Designing a minibinder against a Triticeae BTB domain protein

The binder covers a largely helical surface at the C-terminal end of the target sequence, which comes from a BTB domain-containing protein of Triticeae. A 67-residue minibinder meets this surface with a helix, two strands and an N-terminal loop. All structures and binding changes described here are computed predictions, not experimental observations.

Target sequence: MAQLFGPMREGTTAAAIQIQDMEPDIFKALLGFVYTDLMPEMEAEREAEVEEGGADEVTWLRHLLAAADRFDLQRLKSMCEERLLEHIDLSSVSAILAVAAQLQCCGLREACLEFLKVQSAADLGEVMATSDWEHIGATDHSVLNQLIAKLASKV

Starting binder: SNESERELTVTVEIIKKGDTITVIKRFYKKDGSEYQTLTETGDKEDDPEVYEIAMNKALKFLIKLKQ

Predicted complex (target, then binder):
């Protein structure tokens, strides 16, 4: 029985205060995890904001990962990391690497770097041109140094 | 073989003198001989920017080698 999140009683003041920092669907996902110990699923209502291509599951997972880290929910954090590993691709890798560096998710970071290590020169150039990439360089030099070392070892 | 000569290691050296900062990245061949040196210098007050330029320069260099 988790007493960490007041919204289990619906509409309590403590729950409302915590929700101010968090999207409602992320908060519902945290509650679902606390009660069931199962990985939450993204709700259809979140998809309305990105109707063009359906759900941006990576963005949802990144937010859920950050929430799990903030509330020290180690199992949920590990589950989010495993799901993000499955979503690493050219369009997502910069965003996933950024959150992995920020939250010190070493396994997820290493997976992103190994993914980048094997990409073509053209694909690497395209990844580096994204706005998410700019945030990596600004916040954590150790990640870029690690990537440089990995790319150098394979030239 | 030629594959071993394309395996590079990299070091970084940072020199702060007066009002300048210099970031030096050195790439070495497997045998320890120097392959390439990349240098970026700027004002010490722009330290994070000089670092970012140096890192991106090294990445672009490596991407060209993959072609």
């Amino acid at each position: 029985m988790a007493q960490l999140f007041g919204p289990m009683r619906e509409g309590t003041t403590a729950a409302a205060i915590q929700i101010q920092d968090m999207e409602p669907d992320i908060f519902k996902a945290l509650l679902g995890f606390v009660y069931t110990d199962l990985m939450p699923e993204m709700e259809a209502e979140r998809e309305a904001e990105v109707e063009e291509g359906g759900a941006d599951e990576v963005t949802w997972l990144r937010h859920l990962l950050a929430a799990a880290d903030r509330f020290d929910l180690q199992r949920l954090k590990s589950m989010c990391e495993e799901r993000l590993l499955e979503h690493i691709d050219l369009s997502s890798v910069s965003a996933i690497l950024a959150v992995a560096a920020q939250l010190q998710c070493c396994g997820l970071r290493e997976a992103c770097l190994e993914f980048l290590k094997v990409q073509s020169a053209a694909d690497l150039g395209e990844v580096m041109a994204t706005s998410d990439w700019e945030h990596i360089g600004a916040t954590d030099h150790s990640v870029l140094n690690q990537l440089i070392a990995k790319l150098a070892s394979k030239v | 073989s030629n594959e071993s000569e394309r395996e590079l290691t990299v070091t970084v050296e940072i020199i702060k003198k007066g009002d300048t900062i210099t970031v030096i990245k050195r790439f070495y061949k497997k045998d320890g001989s120097e392959y390439q040196t990349l240098t970026e210098t700027g004002d010490k007050e722009d330290d994070p920017e000089v670092y970012e330029i140096a890192m991106n320069k090294a990445l672009k260099f490596l991407i060209k080698l993959k072609q």

At the start, the binder's helix runs from the target's His141, across Ile148, to Ala121 and Leu124, while the loop lies along target Ala152 and Val155. Each round mutates the binder and compares it with the baseline, the best design so far.

1. Binder Pro48, in the helix, has no lasting contact with the target. What does Pro48Asp do?
Result: It comes out ahead in the prediction and becomes the baseline. Asp48 rests against target His141. A carboxylate suits a histidine neighbor, which probably helps, and removing proline may also ease the helix.

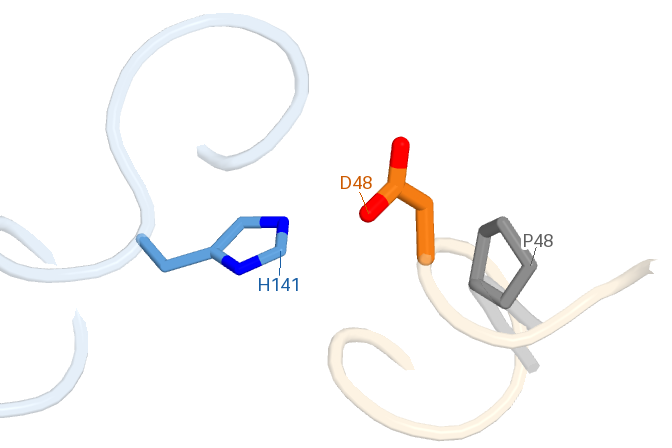
Pro48Asp beside target His141, with the old side chain gray, the new one orange and target residues blue. In every panel, a dashed line is a polar contact in that particular model; the text goes by what most predictions agree on, which may be fewer bonds.

2. Binder Ser4, in the N-terminal loop, also makes no regular contact. Does Ser4Asn matter?
Result: Predicted binding is essentially unchanged, and the baseline stays. Asn4 only grazes target Val155, so it probably lies too far out to contribute.

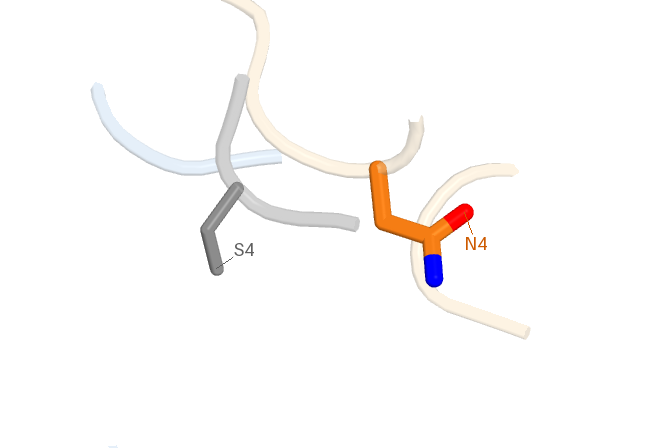
Ser4Asn, with the old binder overlaid on the new pose and no target residue near enough to draw.

3. Binder Arg6, in the loop, lies against target Val155, and Met55, in the helix, against Leu144, Asn145 and Ile148. How does Arg6Tyr + Met55Trp fare?
Result: The pair falls far behind in the prediction and is dropped. The binder can no longer be placed reliably. Tryptophan may crowd the interface, but neither mutation can be blamed alone.

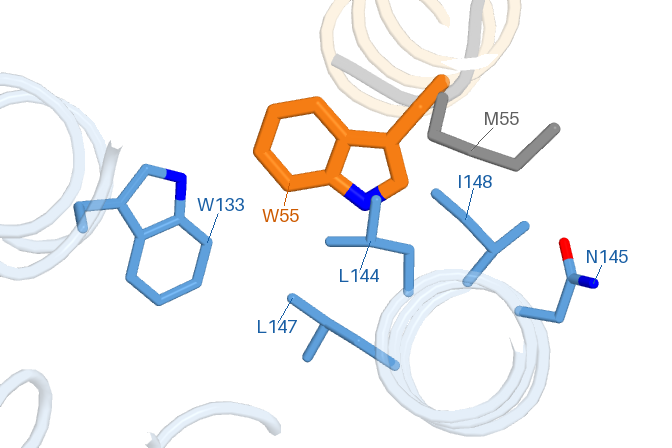
Met55Trp with target Trp133, Leu144, Asn145, Leu147 and Ile148.

4. Binder Leu62 sits on the helix face that meets target Ile148, Leu151 and Ala152. What happens with Leu62Tyr?
Result: The predicted effect is strongly negative, and Leu62 stays. No trustworthy pose emerges. A rigid ring with a hydroxyl tip is plausibly too large and polar for this hydrophobic site.

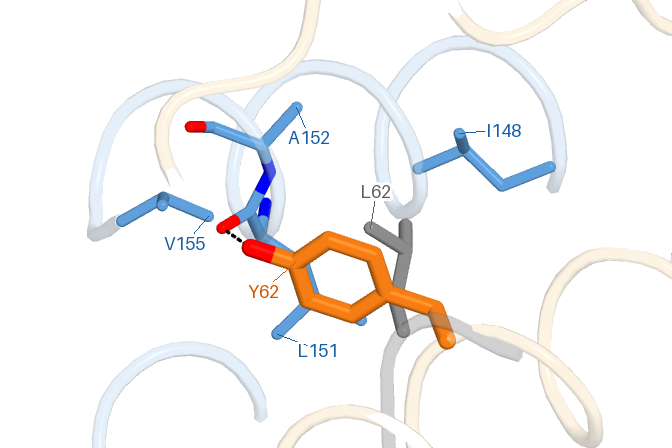
Leu62Tyr with target Ile148, Leu151, Ala152 and Val155.

5. Binder Arg6 leans on target Val155. What does Arg6Ser do?
Result: This is a poorer predicted binder, so Arg6 remains. Ser6 hardly reaches Val155, suggesting that arginine's long hydrocarbon stem gives useful cover to the valine.

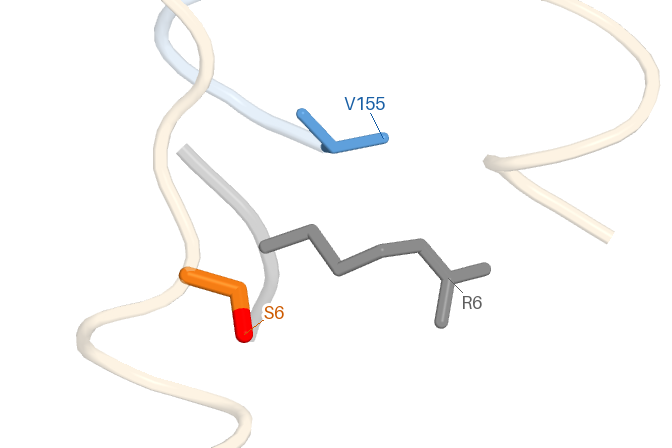
Arg6Ser with target Val155.

6. Binder Leu8, in the loop, touches target Ala152 and Val155 and forms a backbone hydrogen bond with Ala152. How does Leu8Tyr compare?
Result: It is expected to reduce affinity sharply and is discarded. The binding pose becomes uncertain. The loop runs close to the target here and may have no room for tyrosine.

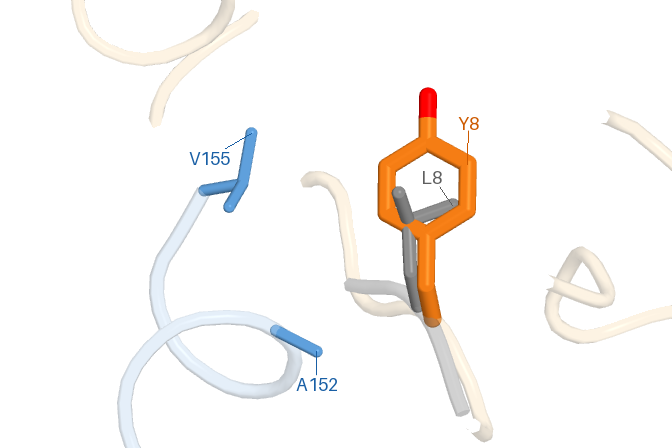
Leu8Tyr with target Ala152 and Val155.

7. Binder Ser4 stands clear of the target, and Asn56, in the helix, only brushes target Met128 and Trp133. What comes of Ser4Leu + Asn56Gln?
Result: The prediction is about level, and the baseline holds. Leu4 skims Val155, and Gln56 adds a faint contact with Leu144. Elsewhere, binder Met55 gains target His141, while binder Val10 and Lys25 lose Ile148. Both mutated positions appear peripheral.

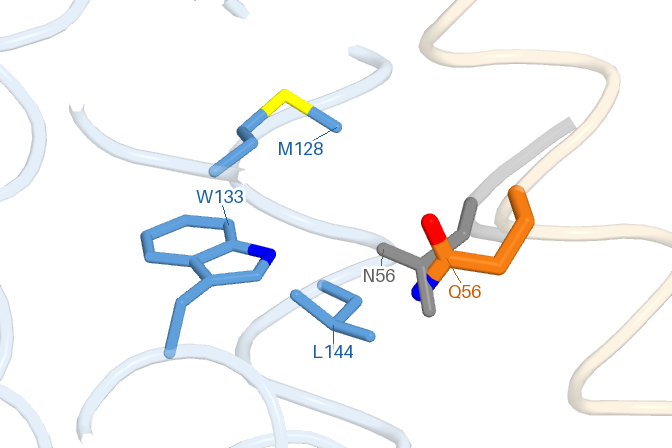
Asn56Gln with target Met128, Trp133 and Leu144.

8. Binder Met55 nestles against target Leu144, Asn145 and Ile148. What is the effect of Met55Gln?
Result: It is a much better predicted binder and becomes the baseline. Gln55 still touches Leu144 and Ile148, and it hydrogen-bonds to Asn145 and the backbone of His141, although binder Lys25 loses contact with Ile148. Glutamine has similar reach to methionine, and its amide probably satisfies polar groups that methionine merely covers.

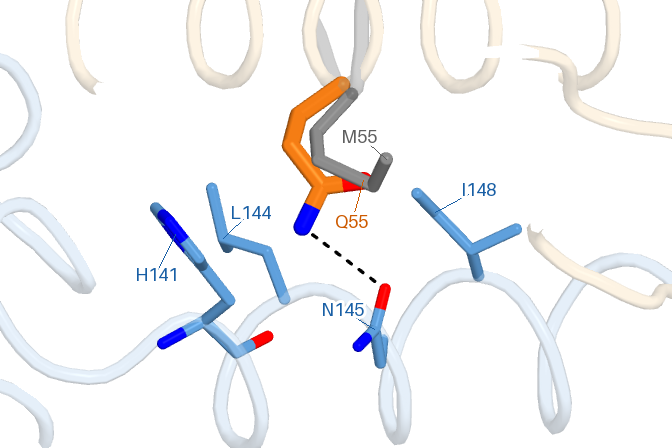
Met55Gln with target His141, Leu144, Asn145 and Ile148.

9. Binder Arg6 now has a backbone hydrogen bond with target Val155 as well as lying against it. Tyr51, in the helix, touches target His141 and hydrogen-bonds to Asn145. What about Arg6Trp + Tyr51Arg?
Result: The pair comes out far behind in the prediction and is not kept. Trp6 and Arg51 still touch Val155 and His141, respectively, but both hydrogen bonds disappear, as does one from binder Lys66 to the target's Gln119 backbone. These losses may contribute, though the two mutations cannot be separated.

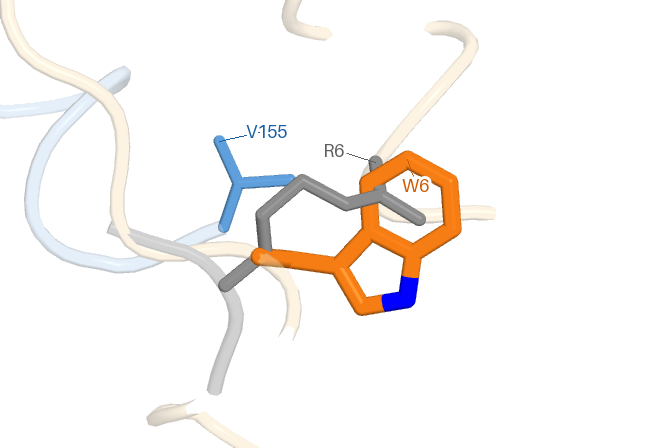
Arg6Trp with target Val155.

10. In the binder helix, Glu52 just grazes target Ala138, while Lys66 touches target Leu124 and Val155 and hydrogen-bonds to the Gln119 backbone. What does Glu52Gln + Lys66Met bring?
Result: The predicted effect is positive, and both mutations enter the baseline. Gln52 settles against Ala138 and hydrogen-bonds to the backbone of Glu134 and Ile136. Met66 gives up the Gln119 bond and lies on Ala121 and Leu124. An amide can donate to backbone carbonyls, unlike a carboxylate, and methionine suits nonpolar neighbors, so either could be responsible.

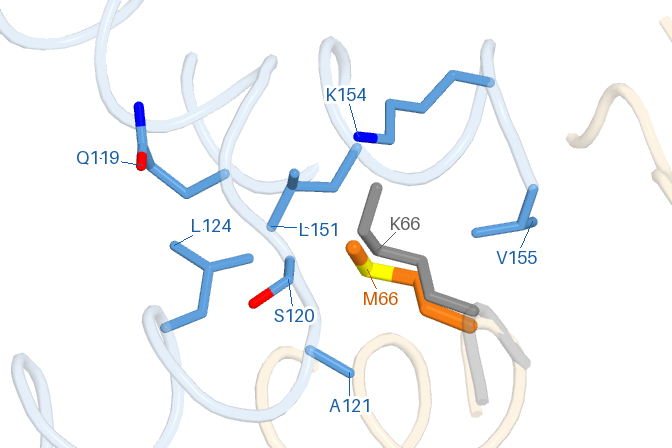
Lys66Met with nearby target residues, including Gln119, Ala121, Leu124 and Val155.

11. At the binder's C-terminal end, Leu65 touches target Val155, and Gln67 lightly brushes Ala121. How does Leu65Phe + Gln67Met do?
Result: It is expected to reduce affinity and is set aside. Met67 remains marginal, Phe65 has no stable contact, and binder Arg6 and Leu8 also lose Val155. The larger ring may disturb the cluster around that valine, though it is not tested alone.

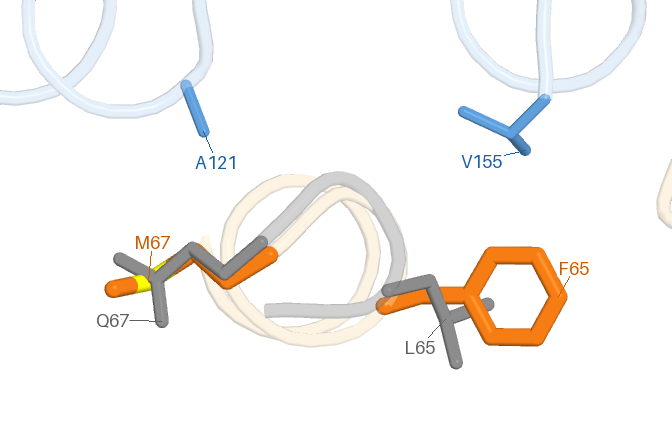
Leu65Phe + Gln67Met with target Ala121 and Val155.

12. Binder Glu7, in the loop, makes only glancing contact with target Ala152, Ser153 and Val155. Does Glu7Ser change anything?
Result: Predicted affinity stays about the same, as does the baseline. Ser7 has the same faint contacts, so the charge here seems unimportant.

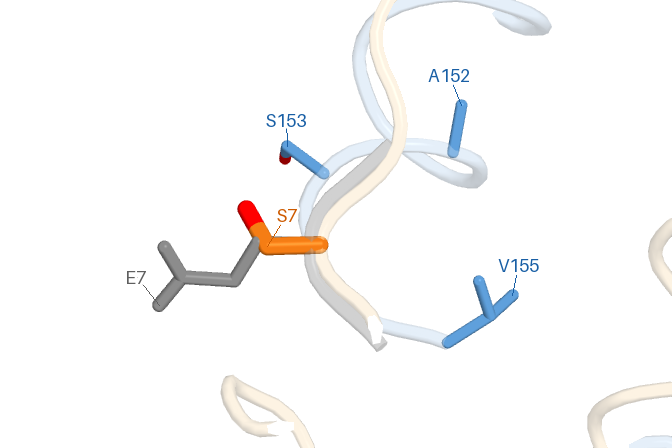
Glu7Ser with target Ala152, Ser153 and Val155.

13. Binder Tyr51 rests on target His141 and hydrogen-bonds to Asn145. What follows from Tyr51His?
Result: The predicted effect is neutral, and Tyr51 stays. His51 keeps a ring against His141 and hydrogen-bonds to it instead of Asn145. Binder Leu8 gains a backbone bond with target Ser153, while Gln52 and Leu59 lose some contacts. The gains and losses may roughly cancel.

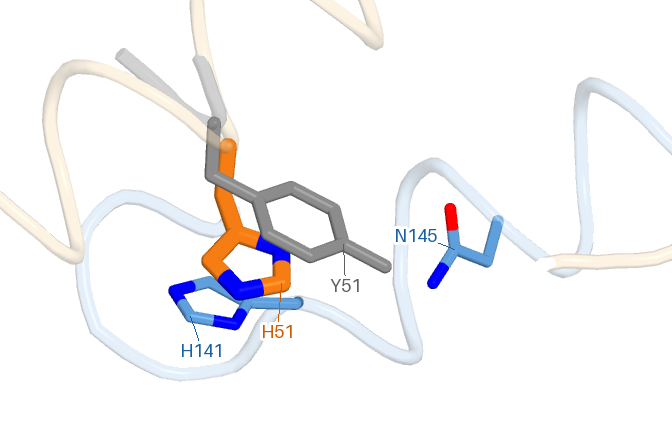
Tyr51His with target His141 and Asn145.

14. Binder Arg6 holds target Val155 through contact and a backbone bond, and Asp48 now hydrogen-bonds to target His141. How does Arg6Pro + Asp48Ser fare?
Result: This is a much poorer predicted binder and is dropped. Both new residues lose the hydrogen bonds and scarcely touch their partners, and binder Gln52 and Leu59 shed contacts too. Proline has no backbone NH and serine is short, so either or both could be at fault.

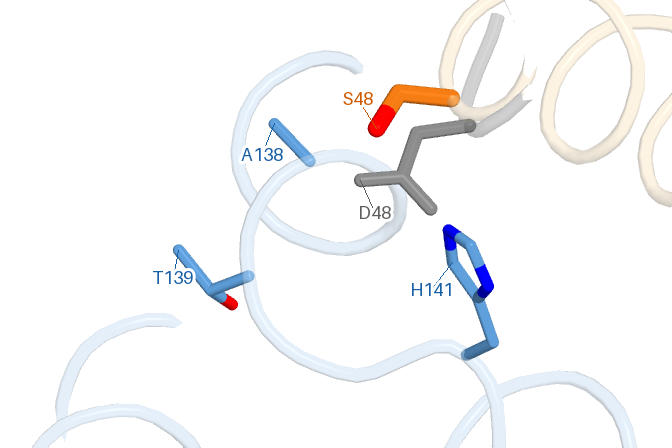
Asp48Ser with target Ala138, Thr139 and His141.

15. Binder Leu8 lies on target Ala152 and Val155, with its backbone bonded to Ala152. What does Leu8Glu do?
Result: It comes out behind in the prediction, so Leu8 stays. Glu8 makes no persistent contact, binder Arg6 loses Val155, and binder Phe27 loses Ala152. A charge on this nonpolar patch probably pulls the loop away. With round 6, this suggests a need for a hydrophobic side chain of moderate size.

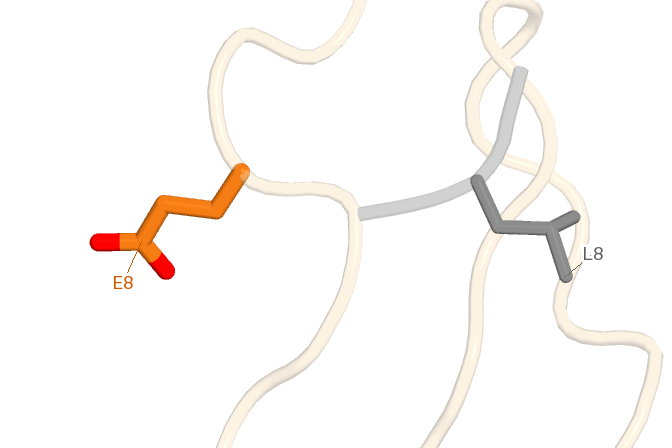
Leu8Glu, with the old binder overlaid on the new pose and no target residue near enough to draw.

16. Binder Arg6 still touches target Val155 and bonds to its backbone. How does Arg6Lys compare?
Result: The two are roughly tied in the prediction, and Arg6 is retained. Lys6 keeps the contact but loses the bond, while binder Leu8 gains a backbone bond with target Ser153. Lysine probably supplies the long stem that serine lacks.

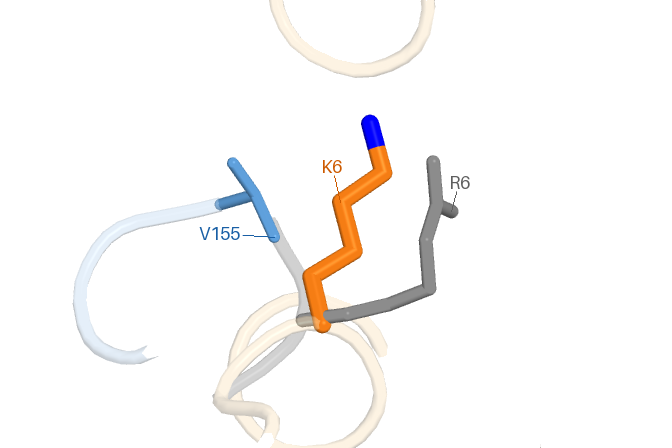
Arg6Lys with target Val155.

17. Binder Val10, on the first strand, touches target Ile148 and Ala149, and Ile63, in the helix, touches Ala121, Leu124 and Met128. What comes of Val10Leu + Ile63Leu?
Result: The predicted effect is negative, and neither is kept. Both leucines retain the same partners, so their own contacts do not explain this. Binder Leu8 gains a backbone bond with target Ser153, but Tyr51 and Gln52 lose their hydrogen bonds, perhaps because the binder shifts slightly.

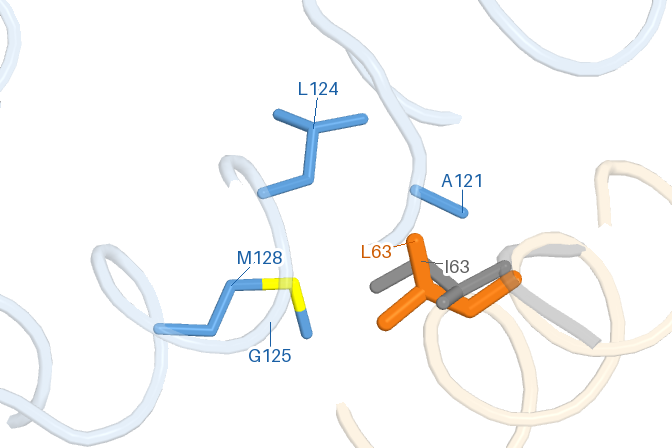
Ile63Leu with target Ala121, Leu124, Gly125 and Met128.

18. Binder Phe27, on the second strand, meets target Ile148 and Ala152, and Leu59, in the helix, meets Met128, Leu144, Leu147 and Ile148. What does Phe27Tyr + Leu59Met do?
Result: The pair is expected to reduce affinity greatly, and the baseline stands. Tyr27 keeps the same partners, while Met59 trades Leu144 for Trp133 and Leu151. Target Met128 gains binder Asn56 and Lys60 but loses Ile63, and binder Gln52 loses Ile136 and Ala138. A poorly accommodated hydroxyl or a reseated helix could be the cause.

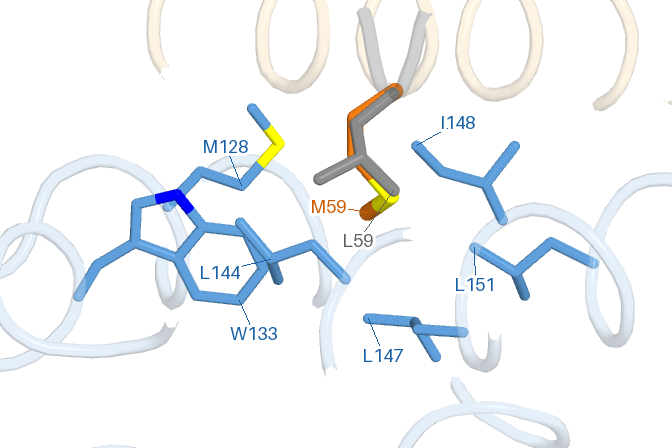
Leu59Met with target Met128, Trp133, Leu144, Leu147, Ile148 and Leu151.

The best design carries Pro48Asp + Glu52Gln + Met55Gln + Lys66Met. It is a far better predicted binder than the start, and its interface is modelled with confidence.

Final binder: SNESERELTVTVEIIKKGDTITVIKRFYKKDGSEYQTLTETGDKEDDDEVYQIAQNKALKFLIKLMQ

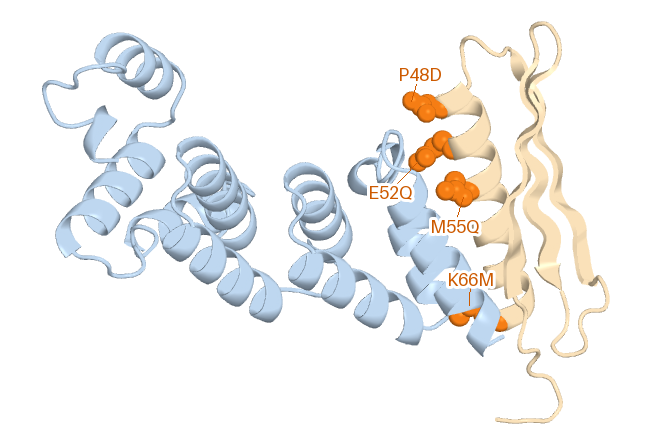
The final complex, with the target pale blue, the binder pale orange and side chains that differ from the start as orange spheres.

For this target, the predictions favor a hydrophobic core bordered by hydrogen bonds. Binder Val10, Phe27, Ala58, Leu59 and Leu62 surround target Ile148, while Ile63 and Met66 cover Ala121 and Leu124. Binder Leu8, Leu65 and a long side chain at position 6, arginine or lysine, gather around target Val155.

Near target His141 and Asn145, the predictions favor polar partners on the binder: glutamine at 55 most clearly, aspartate at 48, and tyrosine or histidine at 51. Gln52 reaches the target backbone, though its predicted benefit is seen only together with Met66. Binder positions 4, 7 and 56 tolerate the changes tried.

The predictions disfavor tyrosine at 8 or 62, glutamate at 8 and serine at 6. Even conservative changes to the hydrophobic core, tested in pairs, lower predicted affinity, so its existing shapes are the safer choice.